Design review of a nanobody against a DUF2442 domain-containing protein

Target, from Victivallis vadensis: MKRPDWIVRKVEALEDYRLRLFFENGDCRIFDMKPYLDEFPWRPLRNRALFALAHVEGDSVGWTEDIDMAPELLFEASSPEPCEAVL

Starting nanobody, 122 residues: QVQLQESGGGLVQAGGSLRLSCAASGTTFSRDVAGWYRQAPGKERELVASINSGGHTNYADSVKGRFTISRDNAKNTVYLQMNSLKPEDTAVYYCAVIELRLSGDSYFAEYWGQGTQVTVSS

The predicted pose of the binder on its target:
């Protein structure tokens, strides 16, 4: 069975509330968190120390034990970028 | 009321080490996020390191590999071990604790220590 395109393997917290996402299928994408900072449960991520704690949790991204995001949303709402641009 | 008490700052020669401590009271520390910030004269306060309740950490690029944040939940204390110190690490270091809130208009509460001076001489 084909594995989903949305499996996250690496994440980097960037400036201006952005995430760089590295997916198992080889895609690299930029996700803008700002539209979600007014929504439950992500509102606390306005705090820079919390946002900077972005890490891979399971197949997706988490920040604290209480705050994570569905990998489908991360994939669908992000924009592609060339993986080599990270370097 | 949450109170933070910092200790461990001081004067040290370049290449030396210091360990900062931040003792928290008035909160259920085991669920909070903690961090260390620093502010050099004439610069904005910058995040140095943070740690969540599960032990995941983040570091500023300028300190990666030299600084280690840790926590002892039984003592309600967060630490910053600073190794291979450089003159550019000279700053007032502040402890912060972020308590998640789910009621009222607030989504988190942020508490700050008084700051402790770290001075690294060449």
């Amino acid at each position: 069975m084909k594995r989903p395109d949305w499996i996250v393997r690496k994440v980097e917290a960037l400036e201006d509330y952005r995430l760089r996402l590295f997916f198992e299928n080889g895609d690299c994408r930029i996700f803008d968190m700002k539209p979600y900072l007014d929504e439950f449960p992500w509102r606390p991520l306005r705090n820079r120390a919390l946002f900077a704690l972005a890490h891979v949790e399971g197949d997706s991204v988490g920040w604290t034990e209480d705050i994570d995001m569905a990998p489908e949303l991360l994939f669908e709402a992000s924009s592609p970028e060339p993986c080599e641009a990270v370097l | 009321q949450v109170q933070l008490q910092e200790s461990g700052g001081g004067l040290v020669q370049a290449g030396g080490s210091l360990r900062l401590s931040c003792a928290a009271s008035g909160t259920t520390f085991s669920r909070d996020v903690a961090g260390w910030y620093r502010q050099a004269p004439g610069k904005e306060r910058e995040l140095v390191a943070s740690i969540n309740s599960g032990g995941h950490t983040n570091y500023a690029d300028s300190v990666k590999g030299r600084f280690t944040i840790s926590r002892d939940n039984a003592k309600n204390t967060v630490y910053l071990q600073m190794n291979s110190l450089k003159p550019e690490d000279t700053a007032v270091y502040y402890c912060a604790v972020i308590e998640l809130r789910l009621s009222g208009d607030s989504y988190f509460a942020e508490y700050w220590g008084q700051g402790t001076q770290v001075t690294v001489s060449s």

The site was a largely helical stretch of the target from Arg43 to Leu53, with a loop at Phe40 and Pro41, a strand at His55 and another loop from Thr64 to Ile67. The nanobody met it with all three CDR loops and framework Leu47. Numbering runs sequentially along each chain, without an antibody scheme. All structures and binding effects were computed rather than measured, so they may be mistaken. Each round mutated the working design, the best nanobody up to that point.

Round 1 made S50R in CDR2, where the serine had hydrogen-bonded to the backbone of target Ala49 and packed against Ala49 and Leu53. The variant was predicted to bind far more loosely and was dropped. No reliable binding arrangement emerged, probably because a long, charged side chain could not fit where serine lay against the helix.

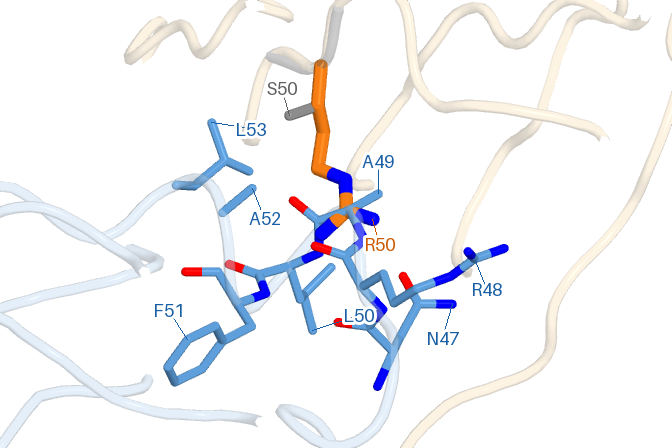
S50R overlaid on the earlier design's pose near target Ala49 and Leu53, with the old side chain gray, the new one orange and target residues blue. Each close-up shows one of several predicted models, with close polar atoms joined by dashes; the text follows the consensus of the predictions, so the two can differ.

Round 2 made L102Y + S106A in CDR3. Leu102 had only grazed target Phe40, and Ser106 had no lasting contact. The pair seemed to help predicted binding and entered the working design. Tyr102 packed against target Phe40, while Ala106 still had no steady partner. Contact between aromatic rings was a plausible cause, though neither mutation was tested alone.

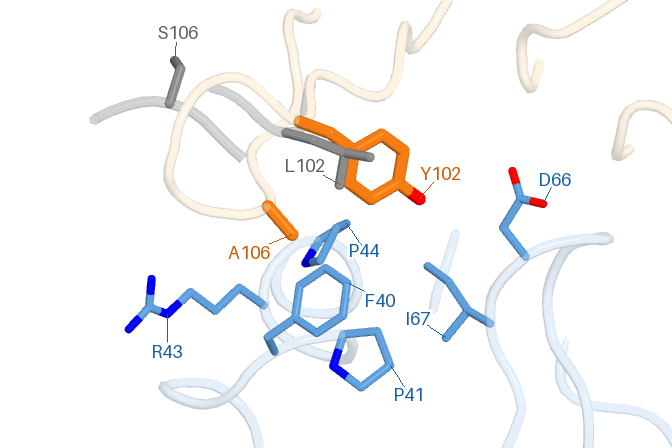
L102Y + S106A near target Phe40, Pro41 and Pro44.

Round 3 made S50K + F108L, replacing the serine at target Ala49 and Leu53 and a CDR3 ring that rested on target Pro44 and Asn47. The computed verdict was far worse, and the pair was discarded. The complex could not be modelled with confidence. Lysine may have crowded the helix as arginine seemed to, leaving the effect of Leu108 unknown.

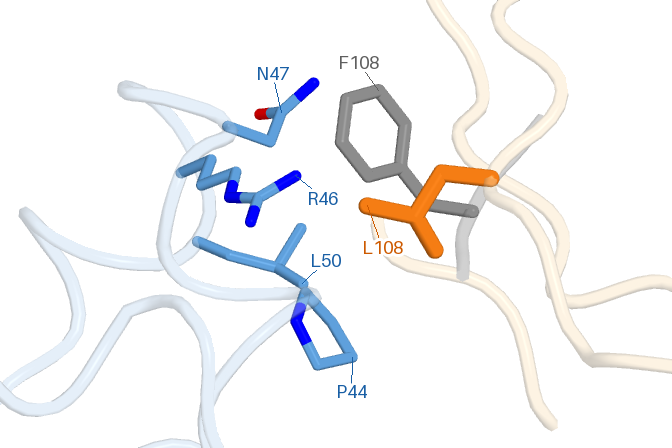
F108L overlaid on the earlier design's pose beside target Pro44 and Asn47.

Round 4 made V33I + N52Y. Val33 in CDR1 had packed against target Leu50 and Leu53, and Asn52 in CDR2 had hydrogen-bonded to the backbone of target Trp63. With these mutations, binding would probably be severely compromised, so neither was kept. There was no dependable pose to inspect. Both added bulk, and either could have overfilled the interface.

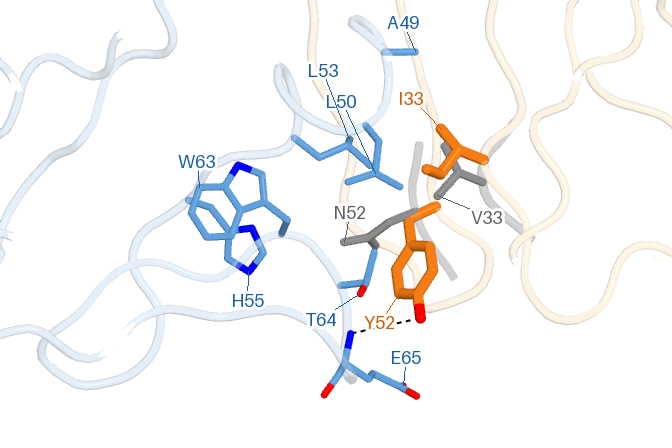
V33I + N52Y near target Leu50, Leu53 and Trp63.

Round 5 made S53N + I98V. Ser53 in CDR2 had hydrogen-bonded to target Glu65, and Ile98 in CDR3 had packed against target Asn47 and Leu50. The variant was predicted to bind much like the working design, which stayed unchanged. Asn53 packed on Glu65 without the hydrogen bond, and Val98 reached only Asn47. The binder's Asn52 gained contact with target Leu53, while its His56 lost a hydrogen bond to target His55. These shifts may have offset one another.

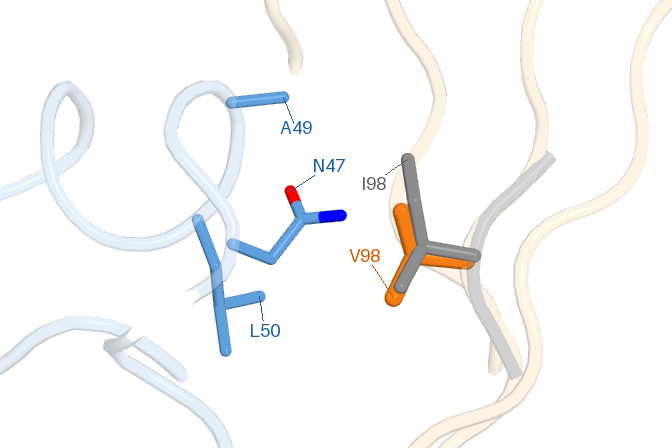
I98V beside target Asn47, Ala49 and Leu50.

Round 6 made G54D + F108R. Gly54 in CDR2 had brushed target Glu65, and Phe108 had covered target Pro44 and Asn47. The pair seemed to hurt modelled binding badly and was dropped. Asp54 found no steady partner, and Arg108 kept only Pro44. The binder's Ile98 lost target Leu50, although its Arg31 gained a salt bridge to target Glu65. Losing the ring, or placing an acid near Glu65, could each have been responsible.

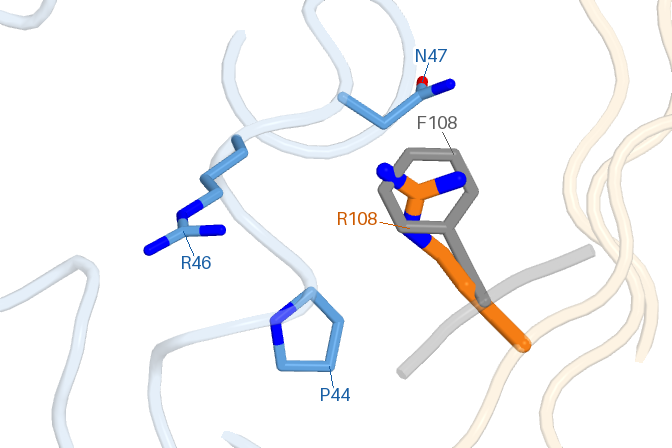
F108R beside target Pro44, Arg46 and Asn47.

Round 7 made S50W + F108Q, again replacing the serine bonded to target Ala49 and the ring on target Pro44 and Asn47. The prediction came out far worse, and both were set aside. No credible pose was found. Tryptophan is uncharged, which suggested that size was the shared problem at position 50, although Gln108 may also have contributed.

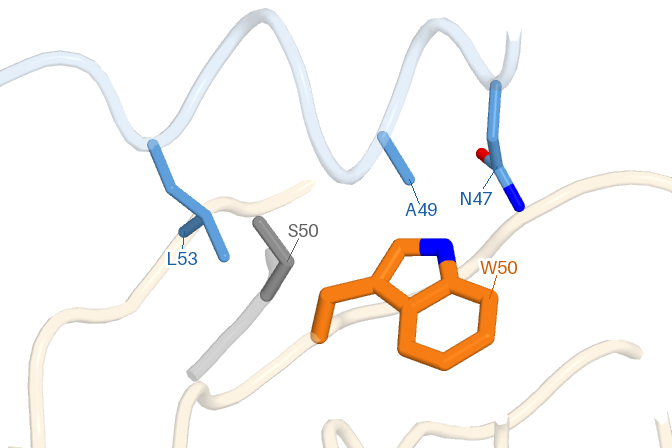
S50W near target Asn47, Ala49 and Leu53.

Round 8 made N58A in CDR2, where the asparagine had packed against target Ala52. Binding would probably be improved by this mutation, and it joined the working design. Ala58 packed against both Ala52 and Leu53 of the target. A methyl group likely suited this nonpolar patch better than an amide, which is costly to bury without hydrogen-bond partners.

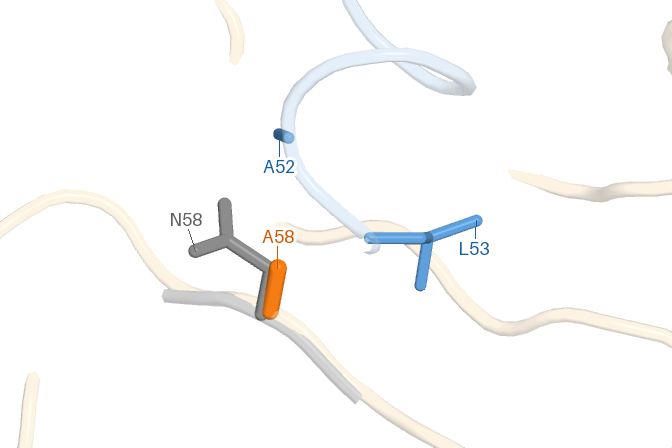
N58A against target Ala52 and Leu53.

Round 9 made L100V + Y102M in CDR3. Leu100 had touched target Pro44 and Ile67, and Tyr102 had touched target Phe40. The variant was predicted to bind more tightly and became the working design. Val100 lay on target Pro44 and Leu50, while Met102 spread across target Phe40, Pro41, Asp66 and Ile67. The binder's Arg31 lost its salt bridge to target Asp66. The shorter valine may have let flexible methionine settle between the two target loops, but the credit belonged to the pair.

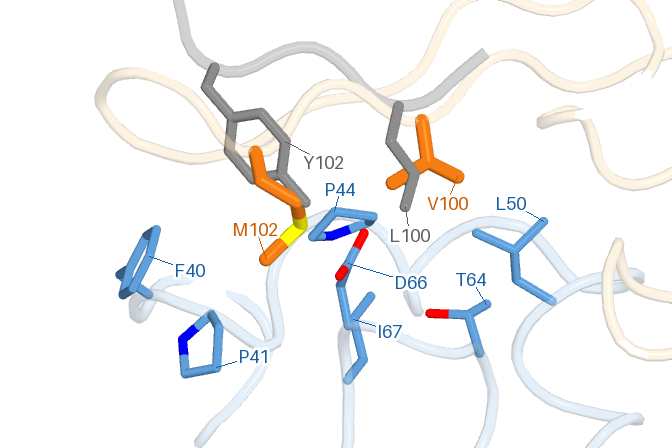
L100V + Y102M among target Phe40, Pro41, Pro44, Leu50, Asp66 and Ile67.

Round 10 made G54P + D105P. Gly54 had skimmed target Glu65, and Asp105 in CDR3 had formed a backbone hydrogen bond with target Arg43. The pair seemed to hurt predicted binding and was not kept. Pro54 packed on Glu65, but Pro105 had no steady contact. The binder's Tyr107 gained target Arg43, Pro44 and Arg46, while its Ala106 lost the contacts it had by then made with target Phe40 and Pro44. Proline restricts the backbone and may have reshaped CDR3 unfavorably.

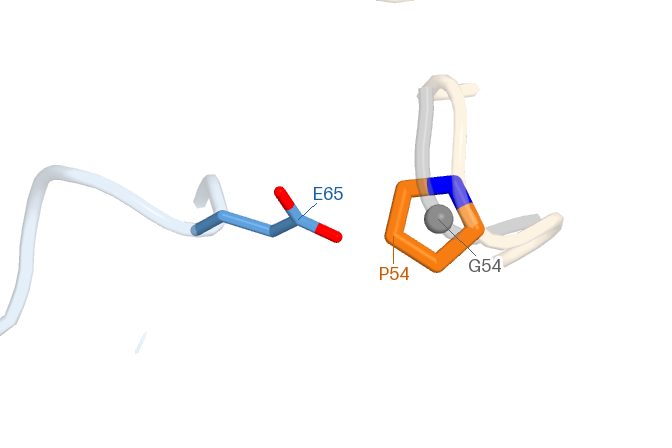
G54P beside target Glu65.

Round 11 made I98V alone, shortening the side chain on target Asn47 and Leu50. The computed result was no real difference, so isoleucine stayed. Val98 kept both contacts, the binder's Val33 gained target Ala49, and its Ala106 gained target Pro41. The extra carbon of isoleucine was apparently dispensable.

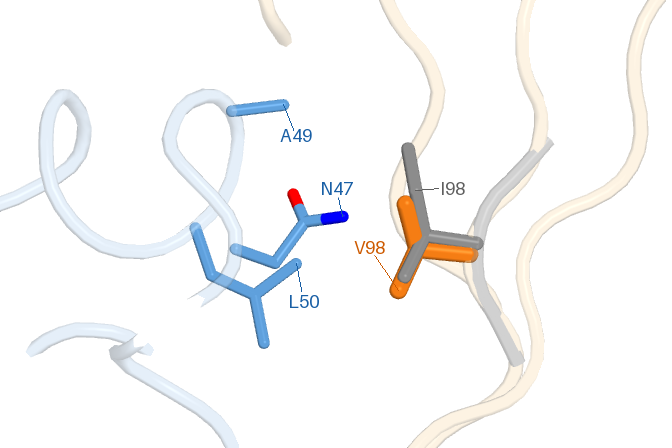
I98V near target Asn47, Ala49 and Leu50.

Round 12 made G104L + D105H in CDR3. Gly104 had just reached target Phe40, and Asp105 had its backbone hydrogen bond with target Arg43. Binding would probably be about unchanged, and the working design stood. Leu104 still only grazed Phe40, His105 lost the bond, and the binder's Ala106 gained target Pro41. These positions seemed peripheral, so the bond at 105 was unlikely to explain round 10 by itself.

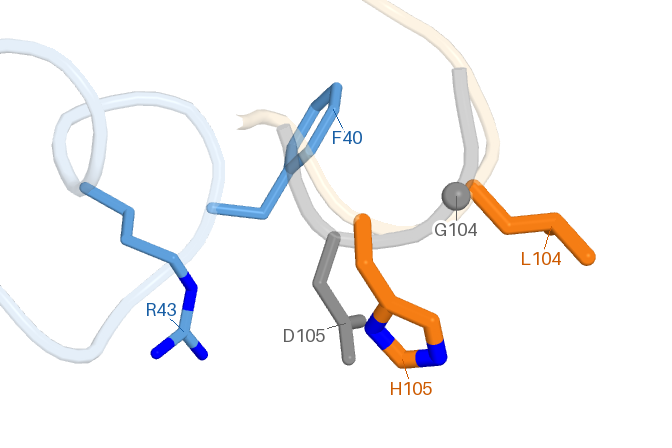
G104L + D105H near target Phe40 and Arg43.

Round 13 made S53R + Y107M. Ser53 had hydrogen-bonded to target Glu65, and Tyr107 in CDR3 had made slight contact with target Pro44. The variant was predicted to bind more loosely and was dropped. Arg53 packed on Glu65 and formed a salt bridge with it, and Met107 packed on target Arg43. These contacts did not explain the decline.

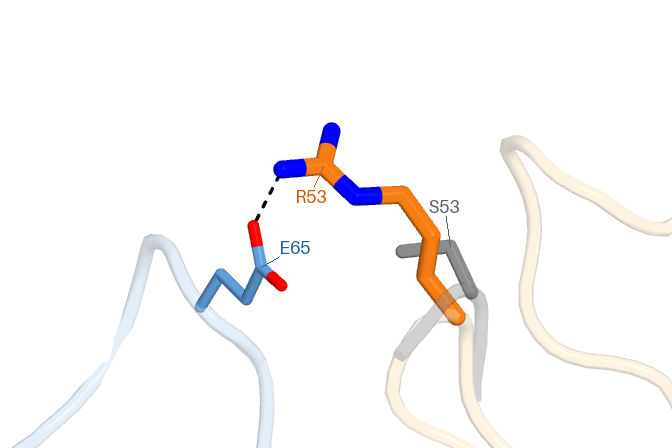
S53R beside target Glu65.

Round 14 made S50R + F108L. Ser50 still sat against target Ala49 and Leu53, and Phe108 now touched target Pro44, Arg46 and Asn47. The pair seemed to damage modelled binding severely and was discarded. No trustworthy pose resulted. S50R had done as much alone in round 1, so this said little about leucine at 108.

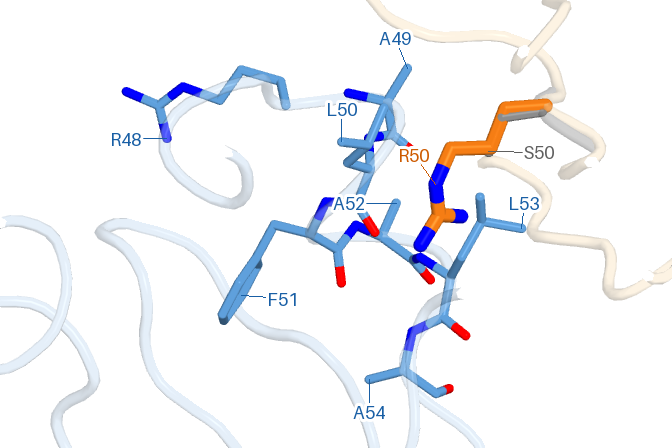
S50R overlaid on the earlier design's pose near target Ala49, Leu50 and Leu53.

Round 15 made N52G, removing the side chain of the residue hydrogen-bonded to the backbone of target Trp63. The predicted verdict was better, and glycine entered the working design. Gly52 lost that bond and only brushed target Leu53, while the binder's Ala106 gained target Pro41. The contacts offered no full explanation. Relief of crowding was possible, and would also fit the result with tyrosine in round 4.

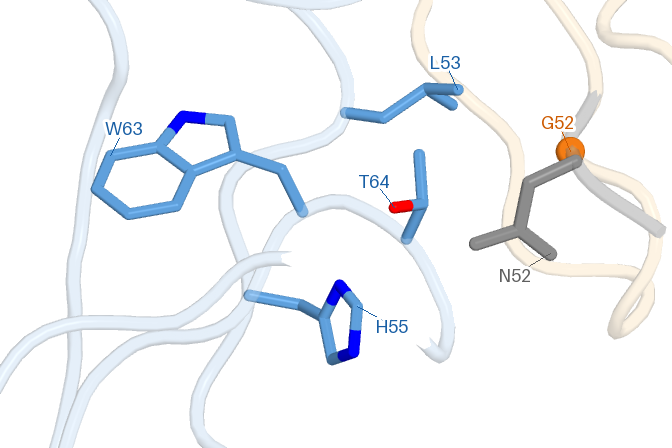
N52G near target Leu53, His55, Trp63 and Thr64.

Round 16 made G54R + I98V. Gly54 by then had no steady partner, and Ile98 lay on target Asn47 and Leu50. Binding would probably be left much as it was, so neither was adopted. Arg54 formed a salt bridge with target Glu57 and packed on target Glu65, and Val98 held its contacts. The binder's Val33 gained target Ala49, and its Asp105 made a backbone hydrogen bond with target Arg43. Since I98V alone had been neutral, the salt bridge apparently added little, perhaps because water competed for the charges.

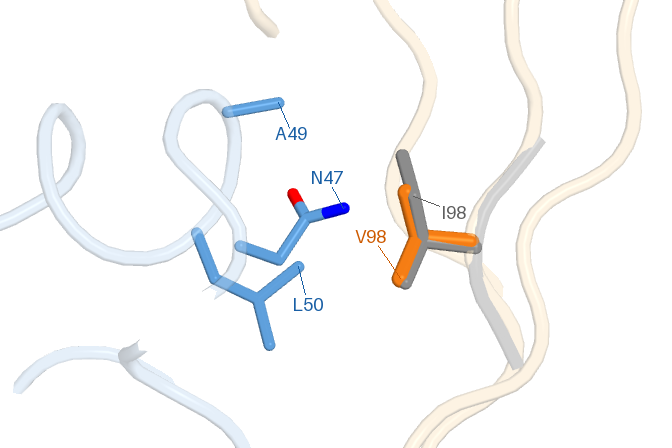
I98V with target Asn47, Ala49 and Leu50.

Round 17 made A34L + F108Y. Ala34 in CDR1 had no lasting target contact, and Phe108 packed on target Pro44 and Asn47. The variant was predicted to bind more loosely and was dropped. Tyr108 kept those contacts, Leu34 made none, and the binder's Ala106 lost target Pro41. Leucine may have disturbed the nanobody's own packing, or the added hydroxyl may have fitted poorly.

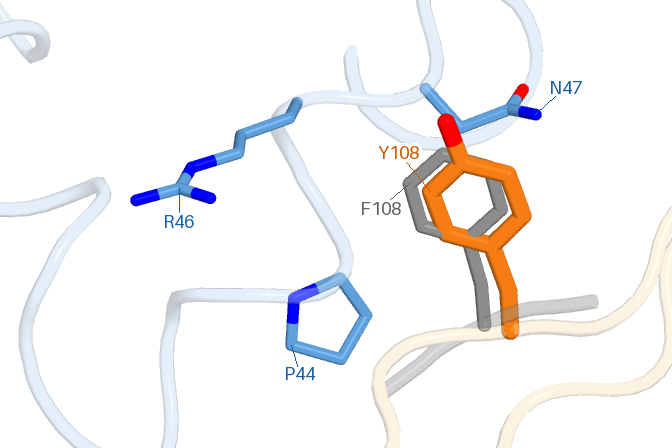
F108Y beside target Pro44, Arg46 and Asn47.

The best design came from round 15 and carried N52G + N58A + L100V + L102M + S106A. It was predicted to bind far better than the start, with a confidently modelled interface.

Final nanobody: QVQLQESGGGLVQAGGSLRLSCAASGTTFSRDVAGWYRQAPGKERELVASIGSGGHTAYADSVKGRFTISRDNAKNTVYLQMNSLKPEDTAVYYCAVIEVRMSGDAYFAEYWGQGTQVTVSS

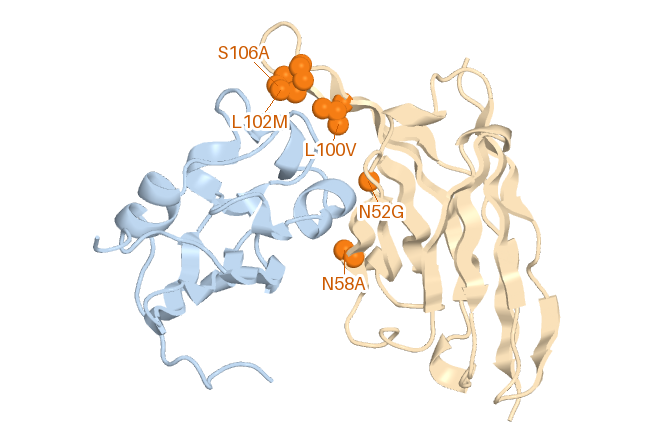
The final complex, with the target pale blue, the nanobody pale orange and side chains that differ from the start as orange spheres.

The predictions favored small CDR2 residues against this target: serine at 50, bonded to the backbone of target Ala49, glycine at 52, and alanine at 58 over target Ala52 and Leu53. The binder's Val33 and Leu47 added nonpolar cover on target Ala49, Leu50 and Leu53. In CDR3 they favored hydrophobic packing, with isoleucine or valine at 98, valine at 100 paired with methionine at 102, and alanine at 106 on target Phe40, Pro41 and Pro44. Phenylalanine remained the safest choice at 108, although it was never changed alone. The binder's Arg31, His56 and Glu110 completed the interface at target Glu65, His55 and Asn47, respectively, and were never varied.

The predictions argued most strongly against large side chains at 50. Added bulk at 33 and 52, and prolines at 54 and 105, fared poorly as pairs. New salt bridges to target Glu57 or Glu65 came with no predicted gain, so close nonpolar fit looked more promising than extra charge.